The target is an Asp23/Gls24 family envelope stress response protein from Fervidobacterium.

Target sequence: MKFQGTCGEIEVTEKALKKIVYYALTELSDRLNVAAKNWLQKVLNVFSSEESNVVINEDEASITVDLYVAIGYGINIPETFAMLKEKIIESFKKHLALENVEVNMHVTEVK

Starting binder sequence: GKEYDVVKVIVYLDGKIVVEPPEGVEVPEKFAKFIERLKNLSFADIIKILKQENVKSILEVADDGNLALPITLELN

Predicted structure:
């Protein structure tokens, strides 16, 4: 992804974009109840080992983040997913001044 | 090549800034002031300034896993 100005240009690699997502989720962990925190730790372990569970599609001024996660008992799915989305969007705005961020959650497995 | 004539500045996403001039060379005052200005800014504001200052760089994952934006300032 490239951030172009009048004279300069800053490129952000796809790997760096995925790392921003990873950091956003690690920061969220402190605001979750125990069940949701444990679930999020499992999600983060998968992200760090495979990266295929985070898909980023980019345009000049926007990104779409697709997260593929398994869910289980003991978490409030609507609430937890809303918190994840909000945190990711906040992080891209905070770090990159990127306003056009769409986050989609996809459930791959229910345990 | 040109690393002998440059000050390398690495800006990390967490706000840490590392300055690496050539051995035995002091950082010129204009660059020191520029670097000091960056220390007081958010990462998004730093990117905005670098775009205005005709800086080209790539935000990437460094060897330690941190997000880093390496900048090269030519001593001329």

All structures and binding outcomes here come from computer predictions, and none was measured.

## Step 1: Ile58Leu

Ile58, in the binder's third strand, rests against target Glu11. Should Ile58Leu count as a predicted gain of binding over the parent, the best design so far?

No, it loses binding and is dropped. No reliable complex emerges, so contacts cannot explain why. Moving the side chain's branch point may make the strand less secure.

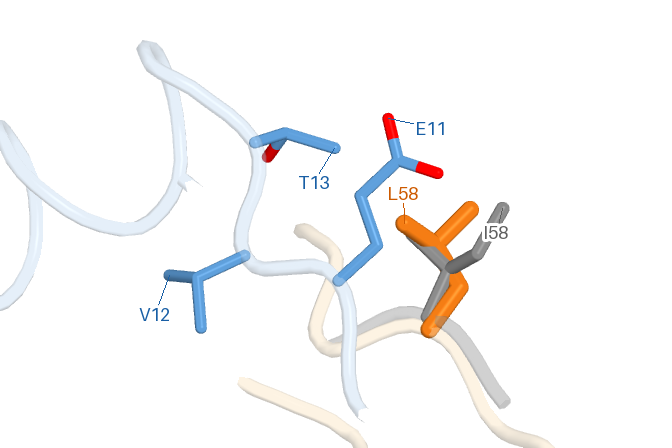
Ile58Leu beside target Glu11, Val12 and Thr13, with the old side chain gray, the new one orange and target residues blue. Dashes in these pictures mark polar contacts in a single prediction; the discussion ignores those that don't recur across predictions.

## Step 2: Leu59Asn

Binder Leu59 pairs its backbone with target Glu11 and Thr13 and packs against Val12. Is Leu59Asn expected to hold the target more tightly?

Seemingly not; its grip loosens, and its placement becomes uncertain. A polar amide is probably a poor substitute for leucine against a nonpolar valine.

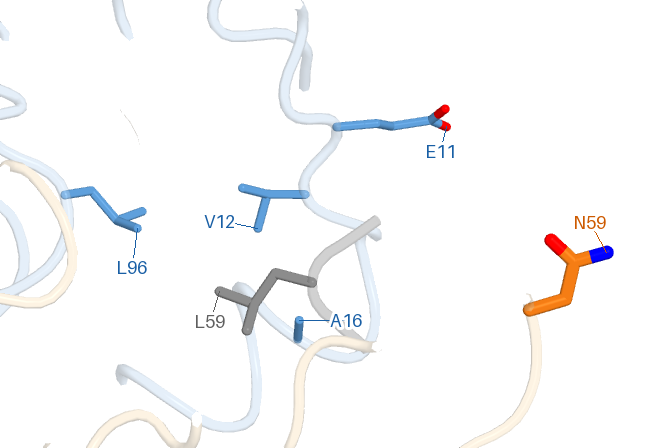
Leu59Asn laid onto the parent's pose, near target Glu11, Val12, Ala16 and Leu96.

## Step 3: Phe43Val

Phe43, in the binder's second helix, only grazes target His95. Does Phe43Val make the modelled association less stable?

Yes, it does, and no dependable pose remains. So faint a contact hardly explains the loss; the ring may instead support the binder's own fold.

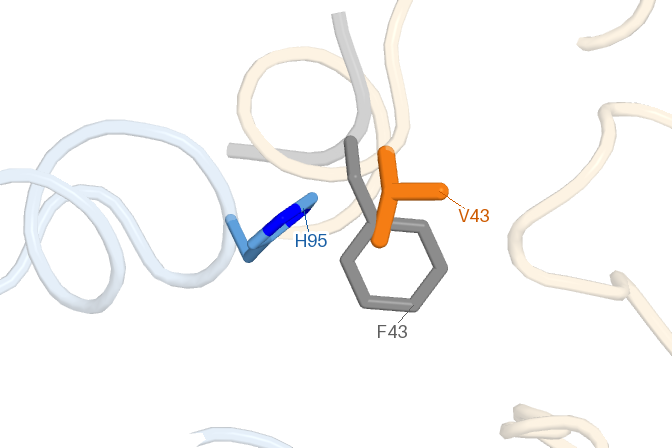
Phe43Val near target His95.

## Step 4: Ala44Tyr

Binder Ala44 forms a backbone hydrogen bond with target His95 and lies against Ala97. Is Ala44Tyr predicted to be a poorer binder than the parent?

Yes, a poorer one, with no trustworthy pose. Tyrosine may not fit this parent's close backbone approach, though that need not rule out every large residue.

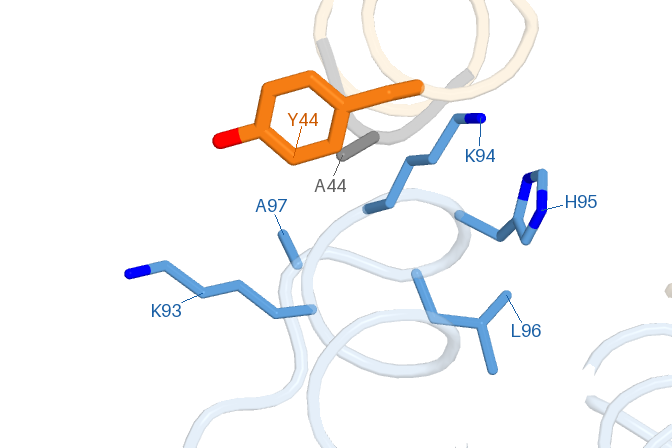
Ala44Tyr beside target Lys93 through Ala97.

## Step 5: Ala44Tyr + Leu50Met + Lys51Gln + Leu69Asn

Binder Ala44 meets target His95 and Ala97, Leu50 packs against Ile10, and Leu69 brushes it. Lys51 lies along Phe3, Gln4 and Gly5 and bonds to Gly8 through its backbone. Is this combination a predicted gain of binding?

No, it loses binding and cannot be placed reliably. Ala44Tyr already lost alone, so the other three mutations cannot be judged.

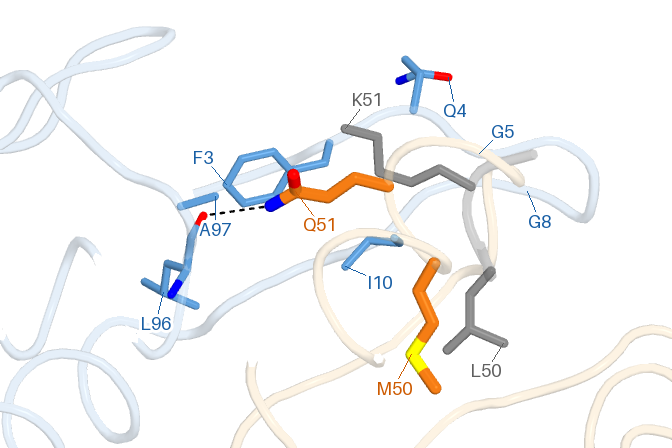
Lys51Gln and Leu50Met near target Phe3, Gly8, Ile10 and Leu96.

## Step 6: Ser57Ala

Ser57, in the binder's third strand, makes backbone hydrogen bonds with target Glu9 and Glu11. Does Ser57Ala hold on more tightly in the model?

Seemingly yes, far more tightly, and it becomes the parent. Both backbone bonds persist. Binder Val61 gains target Lys19, while the binder-to-target contacts Leu13–His95, Lys51–Gly8 and Leu67–Ile20 disappear. These shifts do not explain so large a gain. Plausibly, a methyl group suits the space beside target Ile10 better than a hydroxyl that must shed water.

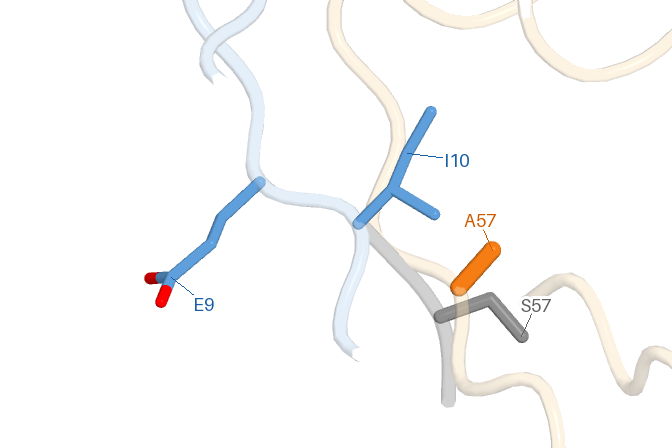
Ser57Ala beside target Glu9 and Ile10.

## Step 7: Phe43Asn

Binder Phe43 again has only a marginal contact with target His95. Does Phe43Asn destabilize the predicted association?

Yes, greatly, and no credible pose is found. Valine also lost here, so both results suggest a structural need for the large hydrophobic ring.

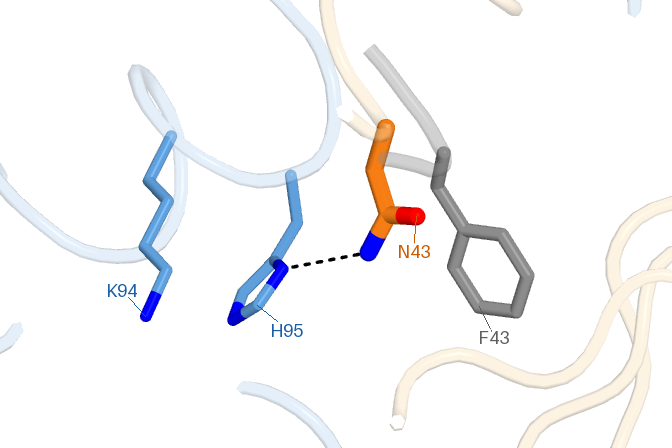
Phe43Asn near target Lys94 and His95.

## Step 8: Pro70Ile

Pro70, in the binder's fourth strand, has no lasting contact with the target. Is Pro70Ile computed to be a poorer binder?

No, it is a better binder and becomes the parent. Ile70 also stays clear of the target, but binder Leu13, Ile58 and Leu59 pick up target His95, Thr13 and Ala16, respectively. The benefit is probably indirect: isoleucine favors strands and restores the backbone NH that proline lacks.

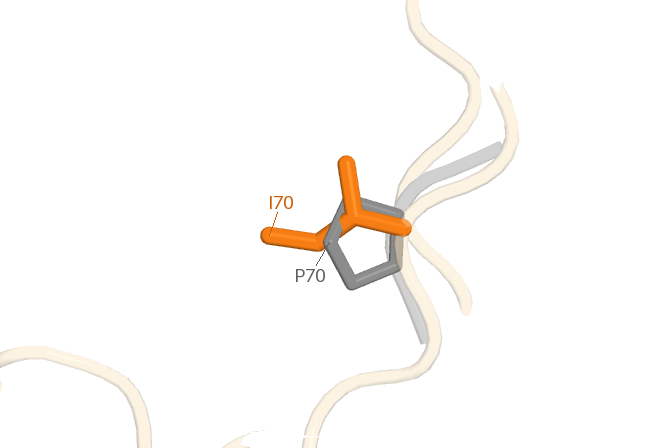
Pro70Ile, with no target residue close enough to draw.

## Step 9: Tyr4Asp + Ala44Trp + Lys56Arg + Ile58Leu

Binder Tyr4 has no steady target contact, and Lys56 skims Glu9. Ala44 bonds to His95 and packs against it and Ala97, while Ile58 touches Glu11 and Thr13. Should this set be considered a predicted gain of binding?

Yes, it gains binding, and all four mutations carry forward. Trp44 gives up the backbone bond but lies against target Ile20 and His95. Asp4 stays away, Arg56 still skims Glu9, and Leu58 keeps only Glu11. Hydrogen bonds appear from binder Lys51 to the Leu96 backbone, Val55 to Glu9 and Asn66 to Tyr23, while a few contacts lapse, including binder Ile47 with Leu96.

Tryptophan's broad ring may cover nonpolar surface, but no mutation can be credited individually. Ile58Leu lost alone earlier, so it is either tolerated in this setting or outweighed.

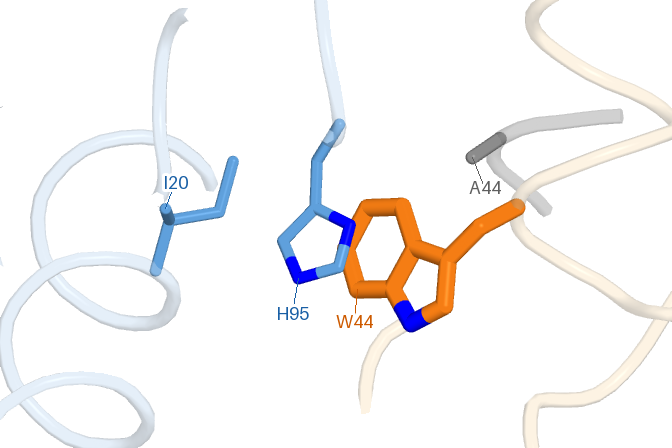
Ala44Trp near target Ile20 and His95, with the old binder laid onto the new pose.

## Step 10: Leu58Phe

Binder Leu58 lies against target Glu11. Is Leu58Phe expected to grip more tightly?

Seemingly not; its grip loosens. Phe58 keeps Glu11 and binder Arg56 gains a salt bridge with Glu9, but binder Lys51 leaves Phe3. The ring finds no new partner and may shift the binder unfavorably.

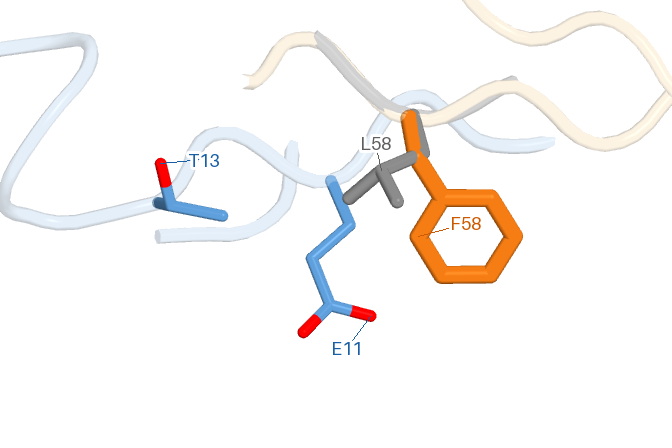
Leu58Phe beside target Glu11 and Thr13.

## Step 11: Ala57Arg

In this parent, binder Ala57 packs against target Ile10 as well as pairing with Glu9 and Glu11. Does Ala57Arg make the modelled association less stable?

Yes, much less stable. Arg57 keeps Ile10 and Glu11 and hydrogen-bonds to the backbones of Cys7, Gly8 and Glu9. However, its backbone pairing with Glu9 goes, binder Leu50 loses Ile10, and Lys51 loses Phe3 and Leu96. The long side chain probably wedges the binder's helix away.

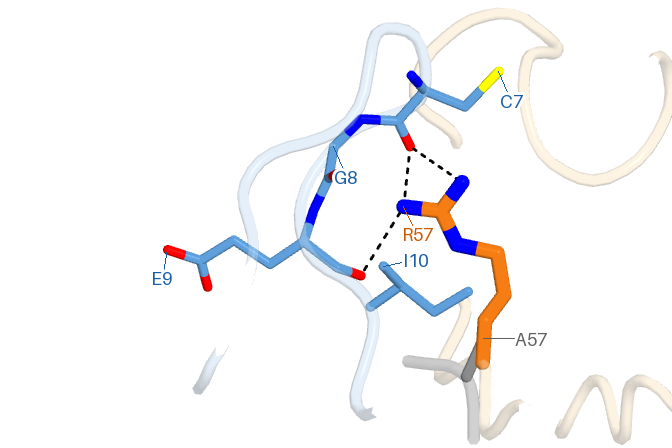
Ala57Arg beside target Cys7, Gly8, Glu9 and Ile10.

## Step 12: Ile46Val + Lys51Arg + Ala57Tyr + Leu58Thr

Binder Ile46 makes no regular target contact, while Lys51 touches Phe3 and bonds to the Leu96 backbone. Ala57 spans Glu9 to Glu11, and Leu58 meets Glu11. Is this variant a poorer binder by prediction?

Yes, a far poorer one. Arg51 switches to target His95 and Ala97, Thr58 keeps Glu11, and Val46 remains apart. Binder Asn54 gains Thr6, but Tyr57 and Val55 no longer pair with Glu9, and Leu50 loses Ile10. Crowding at 57 is a plausible cause, though four simultaneous changes leave it unproven.

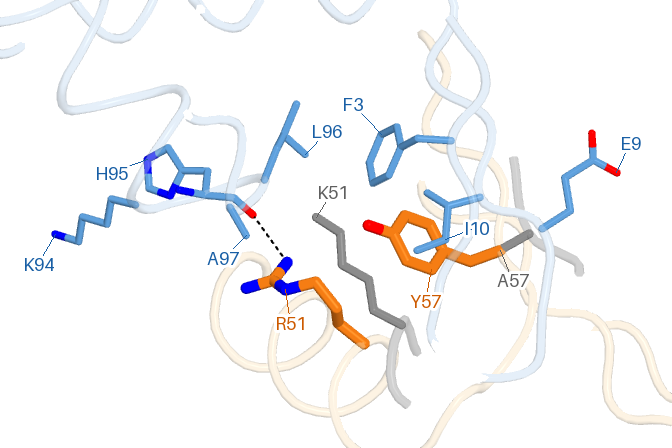
Lys51Arg and Ala57Tyr near target Phe3, Glu9, Ile10 and Lys94 through Ala97.

## Step 13: Ala57Tyr

Binder Ala57 sits against target Ile10, between its backbone bonds to Glu9 and Glu11. Is Ala57Tyr alone a predicted gain of binding?

No, it loses heavily. Tyr57 touches Ile10 but forfeits both bonds. Binder Val55 loses Glu9, Leu50 loses Ile10, and Lys51 loses Phe3. The ring seems to pry the strands apart, which could by itself account for the previous step.

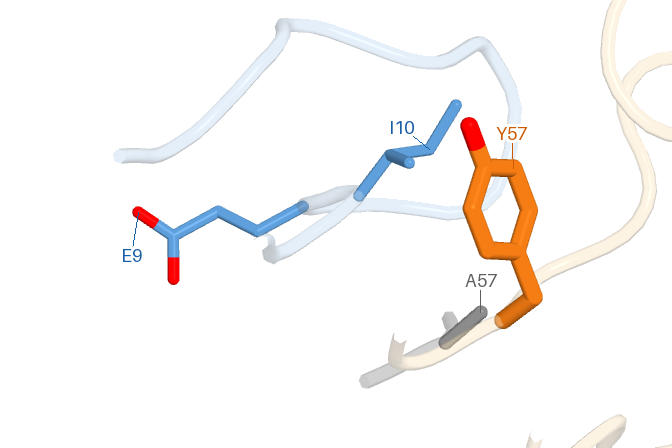
Ala57Tyr beside target Glu9 and Ile10.

## Step 14: Trp44Lys + Leu59His + Glu60Phe + Leu67Phe

Binder Trp44 covers target Ile20 and His95, and Leu59 lies along Glu11 to Thr13. Glu60 grazes Thr13 and Ala16, while Leu67 contacts Ala16, Lys19 and Tyr23. Does this variant hold on more tightly in the model?

Seemingly not; its grip loosens drastically, leaving no reliable pose. Making two hydrophobic contact residues polar is a likely cost, but the four effects cannot be separated.

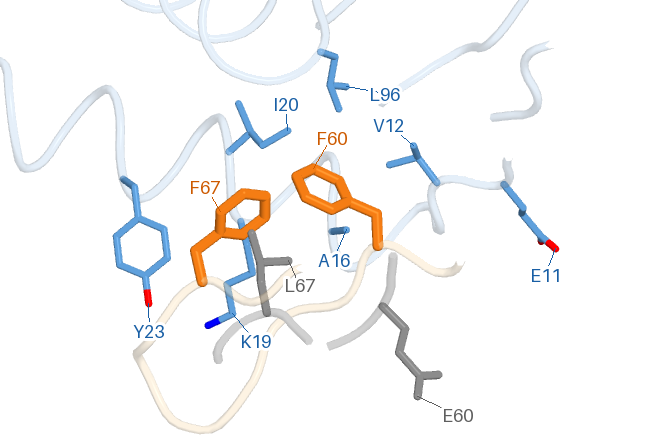
Leu67Phe and Glu60Phe near target Val12, Ala16, Lys19, Ile20 and Tyr23.

## Step 15: Ala57Leu

Binder Ala57 offers target Ile10 just a methyl group while pairing with Glu9 and Glu11. Does Ala57Leu destabilize the computed association?

Yes, it becomes less stable. Leu57 retains Ile10 and Glu11 but drops the Glu9 bond. Binder Ile47 gains Leu96, yet Leu50 and Lys51 lose the same partners as with arginine. Leucine costs less than arginine or tyrosine, but even a nonpolar side chain appears too big at this size.

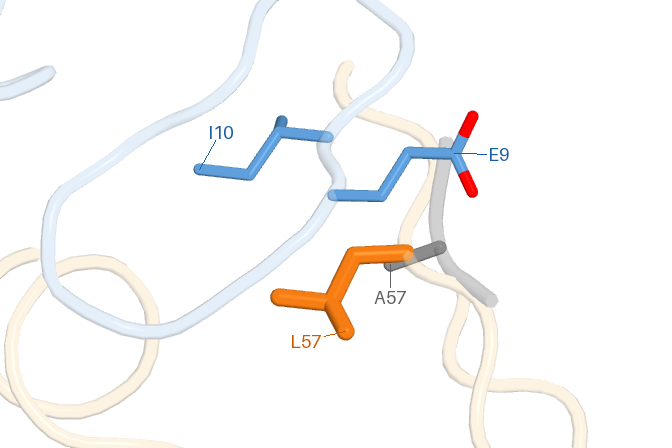
Ala57Leu beside target Glu9 and Ile10.

## Step 16: Leu50Pro + Val55Leu + Leu58Lys + Leu67Phe

Binder Leu50 packs against target Ile10, Val55 pairs with Glu9, and Leu58 touches Glu11. Leu67 meets Ala16, Lys19 and Tyr23. Is this combination expected to be a poorer binder?

Yes, a poorer binder. Pro50 leaves the target, Leu55 merely brushes Gly8, Lys58 keeps Glu11, and Phe67 trades Tyr23 for Ile20. Binder Leu13, Trp44 and Lys51 each lose a contact too. Proline may distort the helix, though its share of the loss is unknown.

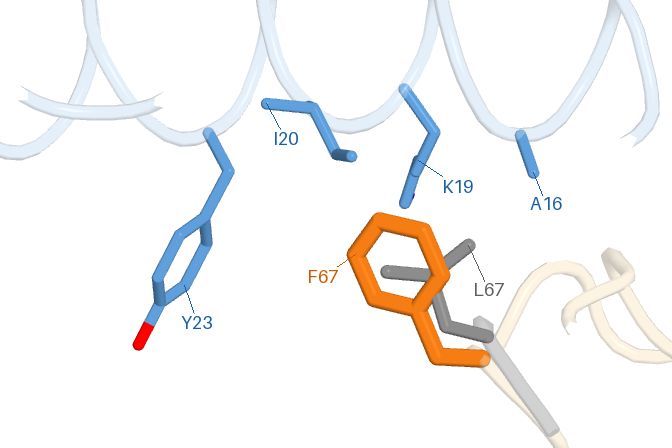
Leu67Phe beside target Ala16, Lys19, Ile20 and Tyr23.

## Step 17: Leu13Phe + Leu50Tyr + Lys51Leu + Asn66Leu

Binder Leu13 packs against target Tyr23, and Asn66 hydrogen-bonds to it. Leu50 meets Ile10, while Lys51 bridges Phe3 and Leu96. Should this set count as a predicted gain of binding?

No, it loses a great deal. Phe13 keeps Tyr23, but Leu66 barely reaches it and Tyr50 loses Ile10. Leu51 moves to Gly8 and Ile10. Neither new leucine side chain can form the old hydrogen bonds, which may contribute.

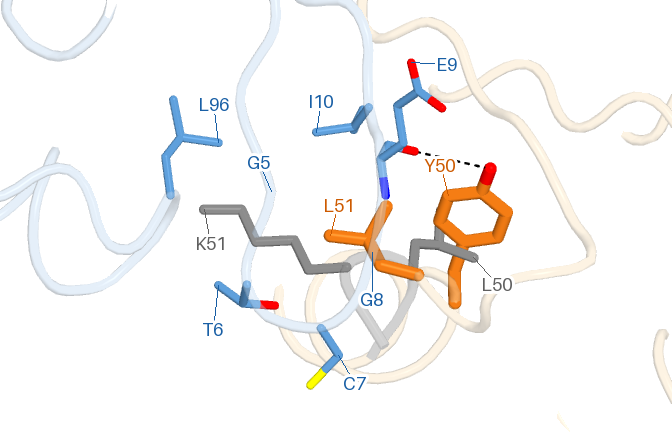
Lys51Leu and Leu50Tyr near target Gly5 through Ile10 and Leu96.

## Step 18: Leu13Met + Trp44Phe + Leu50Phe + Arg56Lys

Binder Leu13 touches target Tyr23, Trp44 spans Ile20 and His95, Leu50 meets Ile10, and Arg56 skims Glu9. Is this variant predicted to grip more tightly?

Seemingly not; its grip is much looser. Met13 and Lys56 preserve the old contacts, but Phe44 misses Ile20, and Phe50 exchanges Ile10 for glancing contacts with Cys7 through Glu9. The two lost hydrophobic contacts are likely causes, although neither mutation was tested alone.

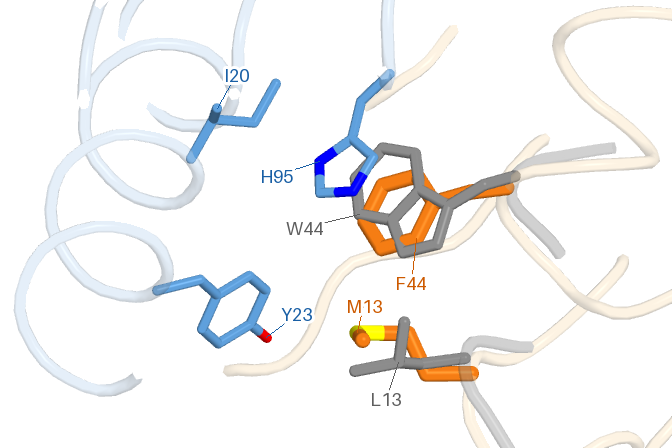
Trp44Phe and Leu13Met near target Ile20, Tyr23 and His95.

## What the target wants

The best design comes from step 9 and carries Tyr4Asp + Ala44Trp + Lys56Arg + Ser57Ala + Ile58Leu + Pro70Ile. It is predicted to bind far better than the start, with a confidently modelled interface.

Final binder sequence: GKEDDVVKVIVYLDGKIVVEPPEGVEVPEKFAKFIERLKNLSFWDIIKILKQENVRALLEVADDGNLALIITLELN

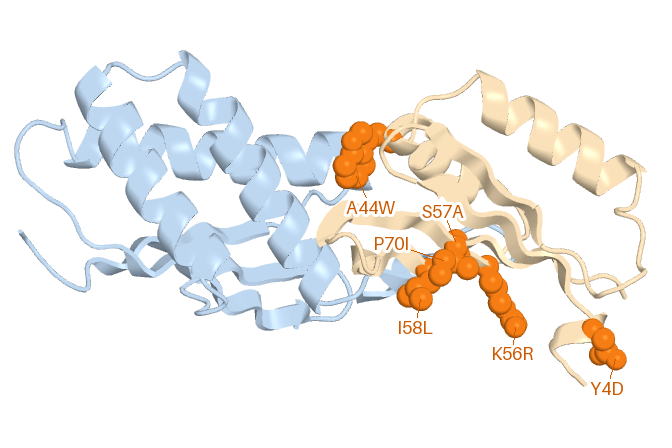
The whole final complex, with the target pale blue, the binder pale orange and side chains that differ from the start as orange spheres.

The predictions favor backbone pairing of binder residues 55, 57 and 59 with target Glu9, Glu11 and Thr13. Position 57 does best small and nonpolar, with alanine against Ile10. Position 59 favors hydrophobic leucine against Val12, and 58 an aliphatic side chain over phenylalanine.

Around that strand, the favored design places binder Leu50 on Ile10, Trp44 on Ile20 and His95, and Lys51 between Phe3 and the Leu96 backbone. Binder Leu13, Leu67 and hydrogen-bonding Asn66 gather around target Tyr23. Evidence for these choices comes from combined mutations and is less certain.

The predictions also favor phenylalanine at 43 and isoleucine at 70, probably for the binder's own structure. They argue against bulk at 57, polar residues at 59, and changes that pull Leu50 away from target Ile10.